The target is the bacterial UPF0235 protein BM485_17395.

Target sequence: MSFMEAVSDRSVALALYIQPKSSKNTVCGLHGNELKIALTAPPVEGKANKAVIAYLAKLFGVTKSSVTIISGRQSRHKRCLVDGIGIEQAEKILEGRSQSDEGKK

Starting minibinder sequence: SEELERTRRQAIEAAKEFGRLAKRLTKEEYEDIMRRFRLVLRLAAEGYNNADADENLKQILKFFIKQIKKILAAQ

Folding the sequences together gives this model.
Amino acid sequence: MSFMEAVSDRSVALALYIQPKSSKNTVCGLHGNELKIALTAPPVEGKANKAVIAYLAKLFGVTKSSVTIISGRQSRHKRCLVDGIGIEQAEKILEGRSQSDEGKK
Amino acid sequence: SEELERTRRQAIEAAKEFGRLAKRLTKEEYEDIMRRFRLVLRLAAEGYNNADADENLKQILKFFIKQIKKILAAQ
């Protein structure tokens, strides 16, 4: 997956495109080489960044303290580091989530 | 601004702690940590401006300080 790199056996880096003020929190697929994530949070830096951290923590089954924004705090184009999960498991989660989030009607 | 200057000082202090801890690594451990650190710095720098640079560096250093502490505890 072009938006994700292994940093260690138990950590990954993600390239994200964040769409705030959406109707629900969900993975939307690709936006260029970035993973598009829709969030209900408003486009206010503190609230949007908290929502990114919380969503990724829940998505990958890690603590909020395991998720770090390493770039793009004031941008829709964010880079995040996720500790506590390896790239293979992260890929499996995203493949299953993409099918679920595509949803029915 | 005062917040930007505080963040810069915190990044400097984190860099000093990173350096102190990294001296305790074996050569192999140090080379691995530095390879991963440079990768993350490159990923953070792609497509972004300097406004967040000190905060990004501070957070990256904190992550790697934690990783080094885990390695040292396992020695």

All structures and binding effects described here are predicted by computation, not measured in a laboratory.

## G47→A

Q: What happens when G47, in the binder's loop between helices 2 and 3, becomes alanine?

A: G47→A is predicted to destabilize the complex severely. The glycine makes no lasting contact with the target, yet with alanine the binder can no longer be placed reliably. The loop may need a backbone shape that glycine adopts more easily than other residues. The starting sequence remains the best design so far.

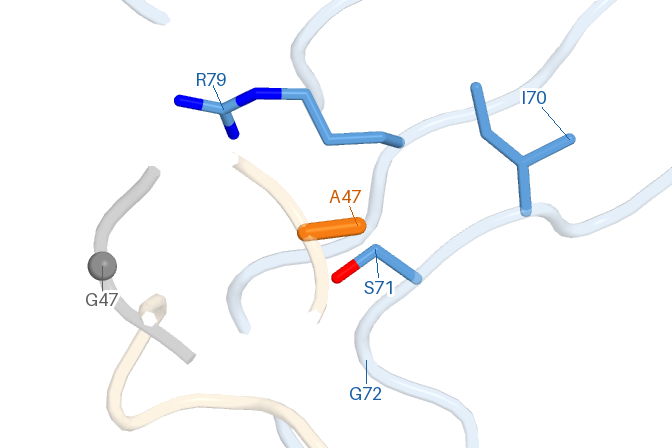
G47→A overlaid on the earlier design's pose, with the old residue in gray, the new side chain in orange and target residues I70, S71, G72 and R79 in blue. These views use one predicted model apiece and draw its polar contacts as dashes; the text follows the consensus of the predictions, so the two can differ.

## F63→Y

Q: What does adding a hydroxyl to F63, on the binder's helix 3, do?

A: F63→Y is predicted to stabilize the complex. Both rings rest against target L81 and D83, but tyrosine also hydrogen bonds to D83. The gain plausibly comes from giving that carboxylate a partner while keeping the aromatic packing. Elsewhere, binder V40 picks up contact with target I70, and binder D52 with target Q74. This variant becomes the best design so far, and Y63 is carried forward.

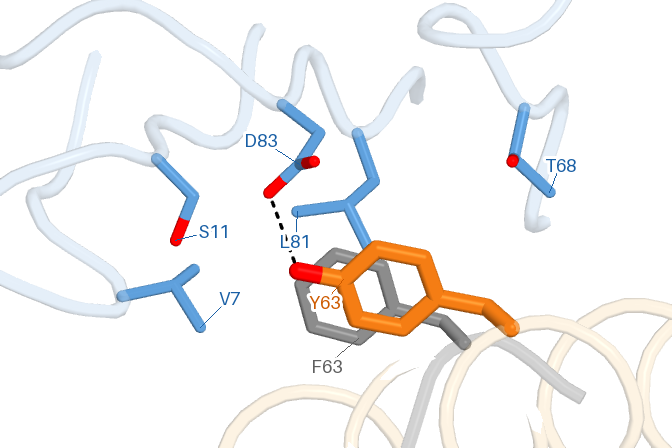
F63→Y with target residues V7, S11, T68, L81 and D83.

## L39→F

Q: How does phenylalanine fare in place of L39 on the binder's helix 2?

A: The prediction for L39→F is a strong destabilization. Leucine lies against target V7, and phenylalanine reaches target E5 as well. However, binder R42 loses its salt bridge to E5, and binder L43 its backbone hydrogen bond to target R79. The bulkier ring may disturb these neighbors, at a cost that a new hydrogen bond from binder Q67 to target D83 does not repay. L39 stays.

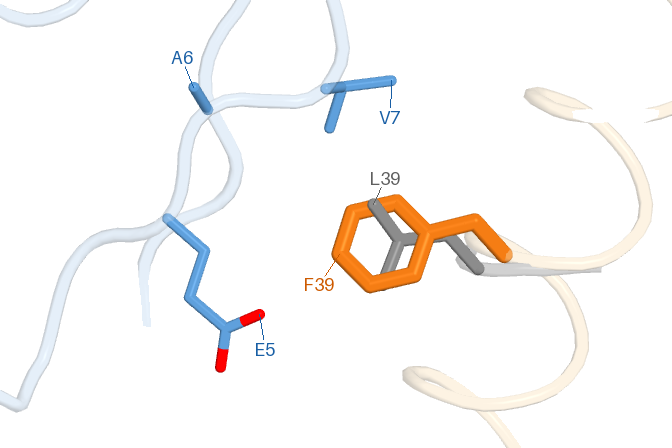
L39→F beside target residues E5, A6 and V7.

## D52→E

Q: Does it matter if the binder's loop residue D52 grows by one methylene?

A: D52→E leaves predicted stability essentially unchanged. Aspartate touches target R73 and Q74 and hydrogen bonds to Q74, while sitting near the like charge of target E45. Glutamate instead bonds to the backbone of target G72, R73 and Q74. The two acids seem to offer comparable ways of holding this target loop, and D52 is retained.

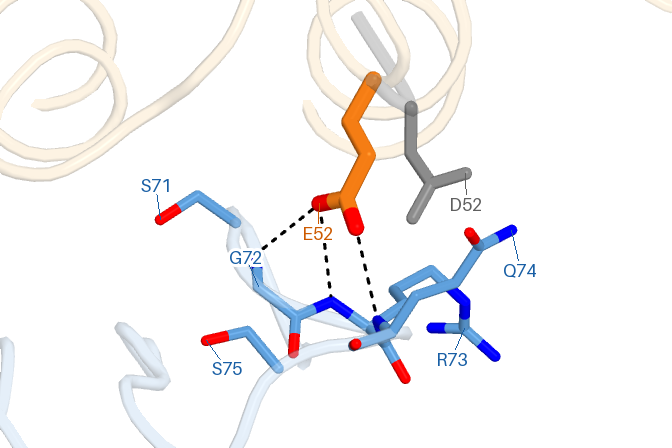
D52→E alongside the target stretch from S71 to S75.

## N56→Q

Q: And if N56, on the binder's helix 3, is lengthened to glutamine?

A: N56→Q is predicted to destabilize the complex greatly. Asparagine sits against target I70, whereas glutamine moves to target S71 and hydrogen bonds there. Binder V40 gains contact with target L81, but binder L43, A44 and D52 lose interactions with target R79, I70 and Q74, respectively. Since the amide group is the same, its longer reach probably shifts how the binder sits. The substitution is dropped.

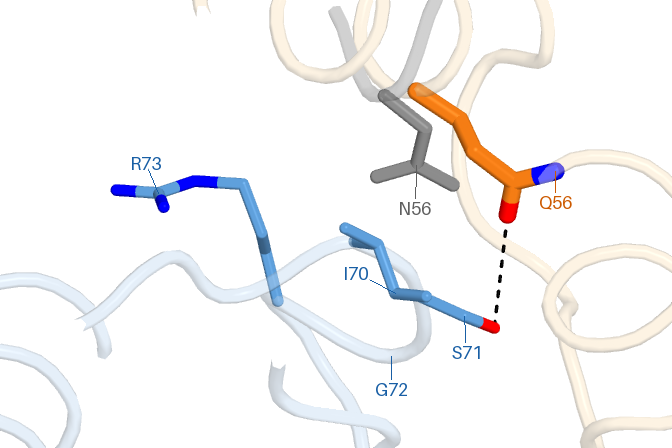
N56→Q with target residues I70, S71, G72 and R73.

## Q59→W

Q: What comes of placing a tryptophan at Q59 on the binder's helix 3?

A: With Q59→W, the complex is predicted to be about as stable as before. Glutamine only grazes target T68, I69 and R73, while tryptophan lies against R73, a common pairing for an aromatic ring. Binder R35 gains a hydrogen bond to the backbone of target V7, but binder R36 lets go of target S8, and binder D52 of target Q74. Gains and losses may simply cancel, and Q59 is kept.

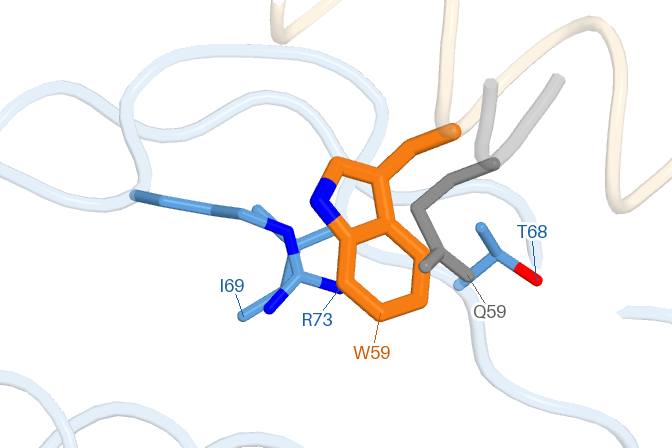
Q59→W near target residues T68, I69 and R73.

## A44→N

Q: How does the complex respond to asparagine at A44 on the binder's helix 2?

A: A44→N is predicted to destabilize it. Alanine's methyl group nestles against target I70, and asparagine trades that packing for a hydrogen bond to the I70 backbone. Further bonds appear from binder Y48 to target G72 and from binder K66 to target S65. Extra hydrogen bonds need not help, because polar groups must shed water to form them, and a small nonpolar contact appears to be worth more here. A44 remains.

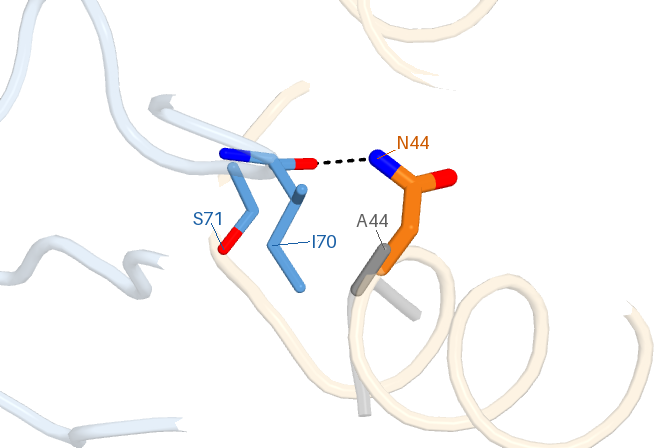
A44→N next to target residues I70 and S71.

## Q67→H

Q: What if histidine replaces Q67 on the binder's helix 3?

A: Q67→H has a destabilizing effect in the prediction. Either side chain merely brushes target D83, so the local contacts explain little. The visible loss is farther away, where binder Y48 comes off target H77, though that may not be the cause. The design keeps Q67.

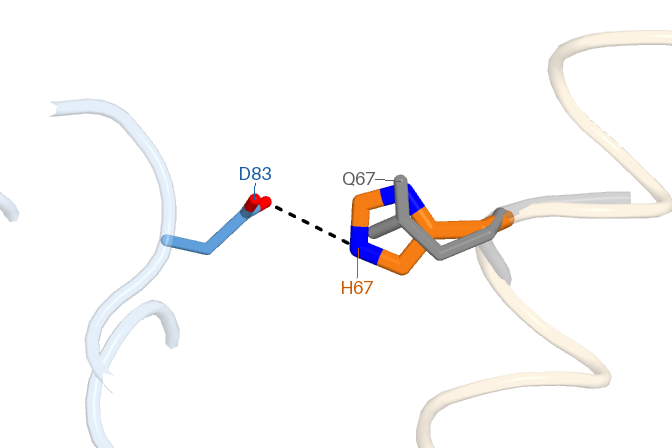
Q67→H with target residue D83.

## G47→Q

Q: Back in the binder's loop, what does glutamine do at G47?

A: G47→Q is predicted to destabilize the complex. Glycine scarcely reaches target R79 in the best design so far, while glutamine hydrogen bonds to target S71. Binder L43 also gains packing against R79, and binder N56 a bond to the backbone of target I70. These gains do not explain the result. With both alanine and glutamine faring poorly, glycine's backbone freedom is a likelier explanation than size alone, and G47 stays.

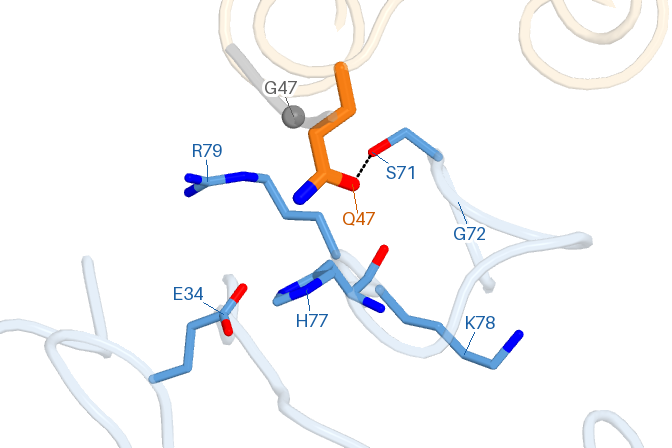
G47→Q among target residues E34, S71, G72, H77, K78 and R79.

## E46→L

Q: What is the effect of swapping the charged E46, on the binder's helix 2, for leucine?

A: E46→L is predicted to be roughly neutral. Glutamate and leucine each make only glancing contact with target R79. An acid near an arginine might look valuable, but no steady salt bridge is modelled, which may be why the charge is dispensable. The best design so far is unchanged.

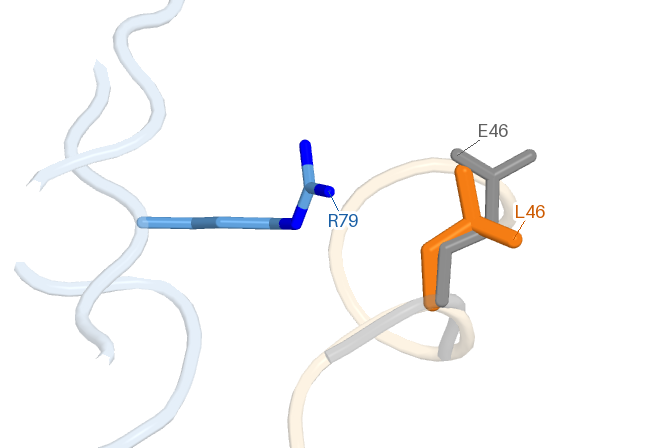
E46→L beside target residue R79.

## E46→Y

Q: How about tyrosine at the same binder position?

A: E46→Y is predicted to destabilize the complex. The ring settles against target R79, which glutamate hardly reaches, so the contacts alone do not account for the loss. Because leucine removes the charge without a predicted penalty, the aromatic ring's bulk or shape is the more likely problem. E46 is retained.

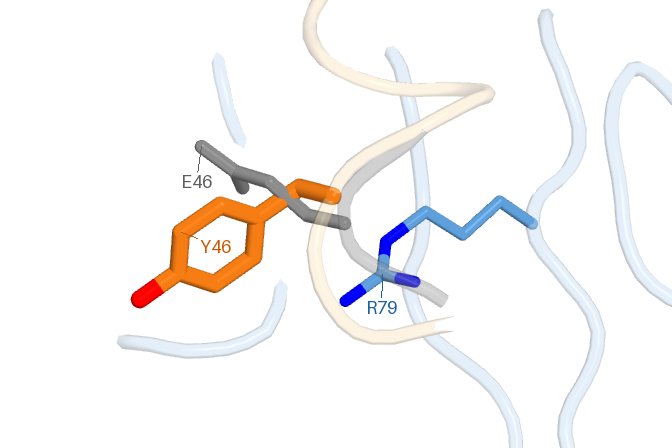
E46→Y beside target residue R79.

## I60→L

Q: What happens when I60, on the binder's helix 3, changes to its isomer leucine?

A: A large destabilization is predicted for I60→L. Isoleucine presses against target I70, but leucine only skims it, and the backbone hydrogen bond between binder L43 and target R79 disappears. The two side chains match in size and differ in where they branch, suggesting that this hydrophobic contact depends on shape. I60 stays.

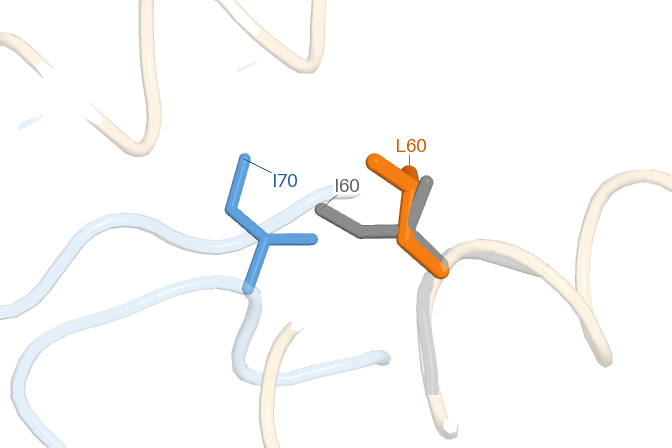
I60→L with target residue I70.

## N56→V

Q: How does a nonpolar valine compare with N56 on the binder's helix 3?

A: N56→V is predicted to destabilize the complex. Like glutamine, valine contacts target S71 in place of I70, and binder D52 loses both its packing and its hydrogen bond with target Q74. New contacts from binder V40 to target L81 and from binder Q67 to target D83 apparently fail to compensate. Both substitutions at this position point to a preference for asparagine's particular shape, and N56 is kept.

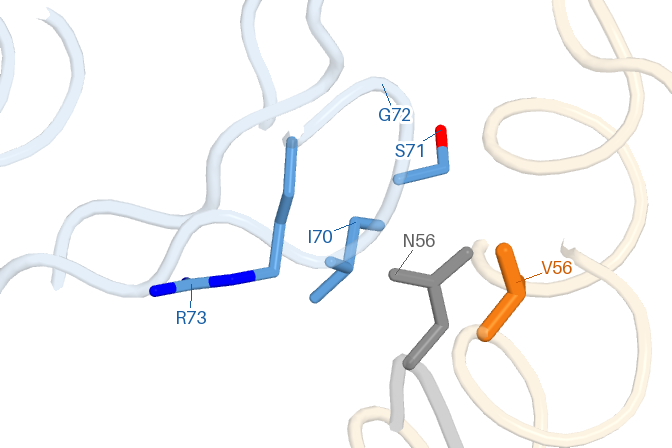
N56→V with target residues I70, S71, G72 and R73.

## Y63→G

Q: What follows when Y63, on the binder's helix 3, becomes glycine?

A: Y63→G is predicted to destabilize the complex drastically. Tyrosine covers target L81 and hydrogen bonds to target D83, and without it no dependable binding arrangement emerges. Losing the ring probably removes an anchor, and glycine may also loosen the helix. Y63 remains in place.

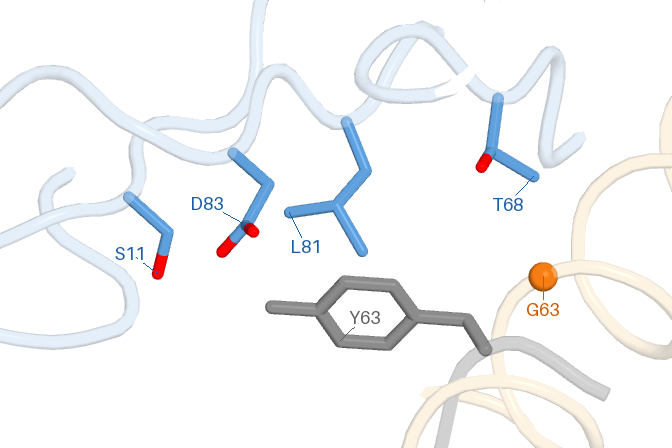
Y63→G overlaid on the earlier design's pose, with target residues S11, T68, L81 and D83.

## R35→E

Q: What does reversing the charge of R35, on the binder's helix 2, do?

A: The prediction is that R35→E destabilizes the complex. Arginine lightly touches target V7, while glutamate makes no consistent target contact, although binder N56 gains a bond to the backbone of target I70. Glutamate may be too short to reach, or its charge may suit a surface bearing target E5 poorly. The substitution is not kept.

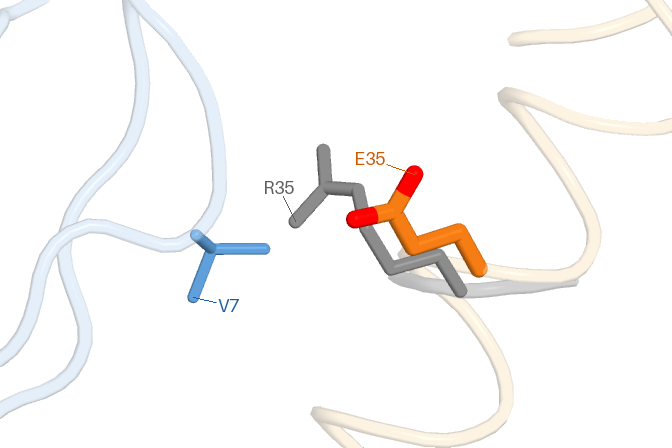
R35→E near target residue V7.

## R36→Q

Q: One residue along the binder's helix 2, what if R36 becomes glutamine?

A: R36→Q is predicted to stabilize the complex. Arginine lies across target V7 and S8, and glutamine keeps only the V7 contact. Hydrogen bonds appear elsewhere: binder R35 to the backbone of target V7, binder N56 to the backbone of target I70, and binder Q67 to target D83. The benefit may be indirect, with a shorter, neutral side chain letting the helices settle onto the target. This variant becomes the best design so far, carrying both Q36 and Y63.

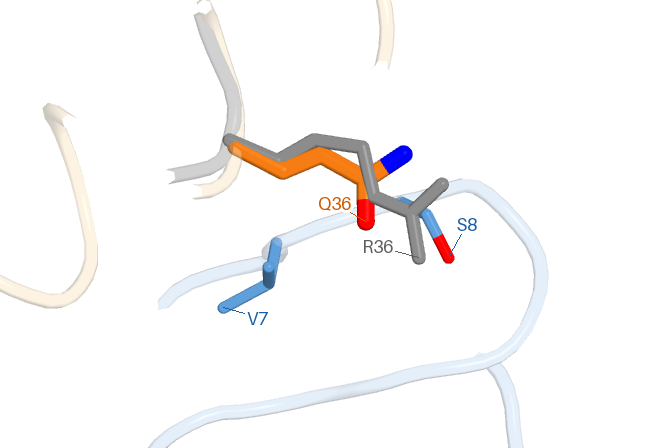
R36→Q with target residues V7 and S8.

## L43→I

Q: How does isoleucine fare in place of L43 on the binder's helix 2?

A: L43→I makes no appreciable difference to predicted stability. Leucine's link to the target is a backbone hydrogen bond with R79, whereas isoleucine fits against target E5, A13, I70 and R79. Binder A44 gains a backbone hydrogen bond to target S71, and binder D52 moves away from target E45, but binder N56 loses its bond to I70. The changes seem to balance out, and L43 is retained.

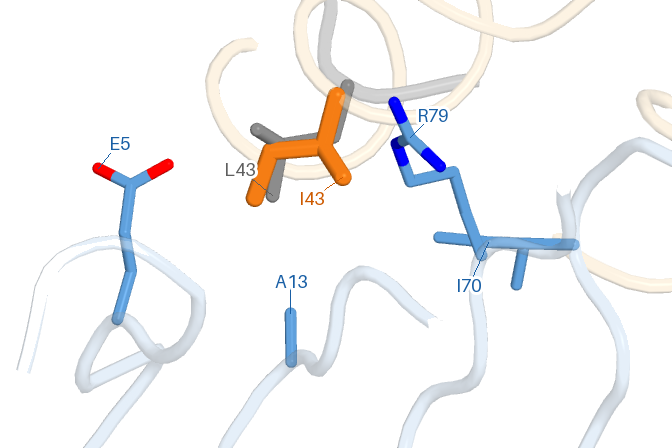
L43→I among target residues E5, A13, I70 and R79.

## What this target wants from a binder

The best design overall combines F63→Y and R36→Q, which together are predicted to stabilize the complex greatly relative to the start.

Final minibinder sequence: SEELERTRRQAIEAAKEFGRLAKRLTKEEYEDIMRQFRLVLRLAAEGYNNADADENLKQILKYFIKQIKKILAAQ

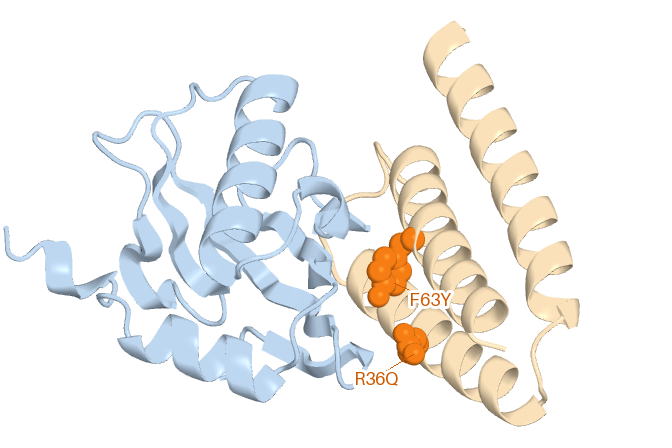
The whole final complex, with the target in pale blue, the binder in pale orange and the side chains from R36→Q and F63→Y as orange spheres.

The predictions favor a binder that fits closely over the target's hydrophobic strand residues V7, I70 and L81. Around target I70, that means binder V40, a small nonpolar A44, the branched shape of I60, and an asparagine at 56 that bonds to the target backbone. Target V7 is covered by binder L39, V40 and Q36, with glutamine preferred to arginine at 36. At binder position 63, tyrosine is favored, combining a ring for target L81 with a hydroxyl for target D83.

Polar contacts surround this core in the model. Binder Q67 and K70 also engage target D83, binder R42 pairs with target E5, and binder R35 reaches the backbone of target V7. In the binder's loop, glycine is favored at 47, Y48 rests on target H77, and either acid at 52 can hold target Q74. Binder positions 43, 46 and 59 show some latitude, accepting isoleucine, leucine and tryptophan, respectively.

On the binder, the predictions argue against a side chain at 47, glycine at 63, and even conservative swaps at 56 and 60. They also disfavor phenylalanine at 39, tyrosine at 46, histidine at 67, asparagine at 44 and glutamate at 35. Several of these add contacts and are still predicted to destabilize the complex, so a new contact looks most useful when it leaves the existing fit intact.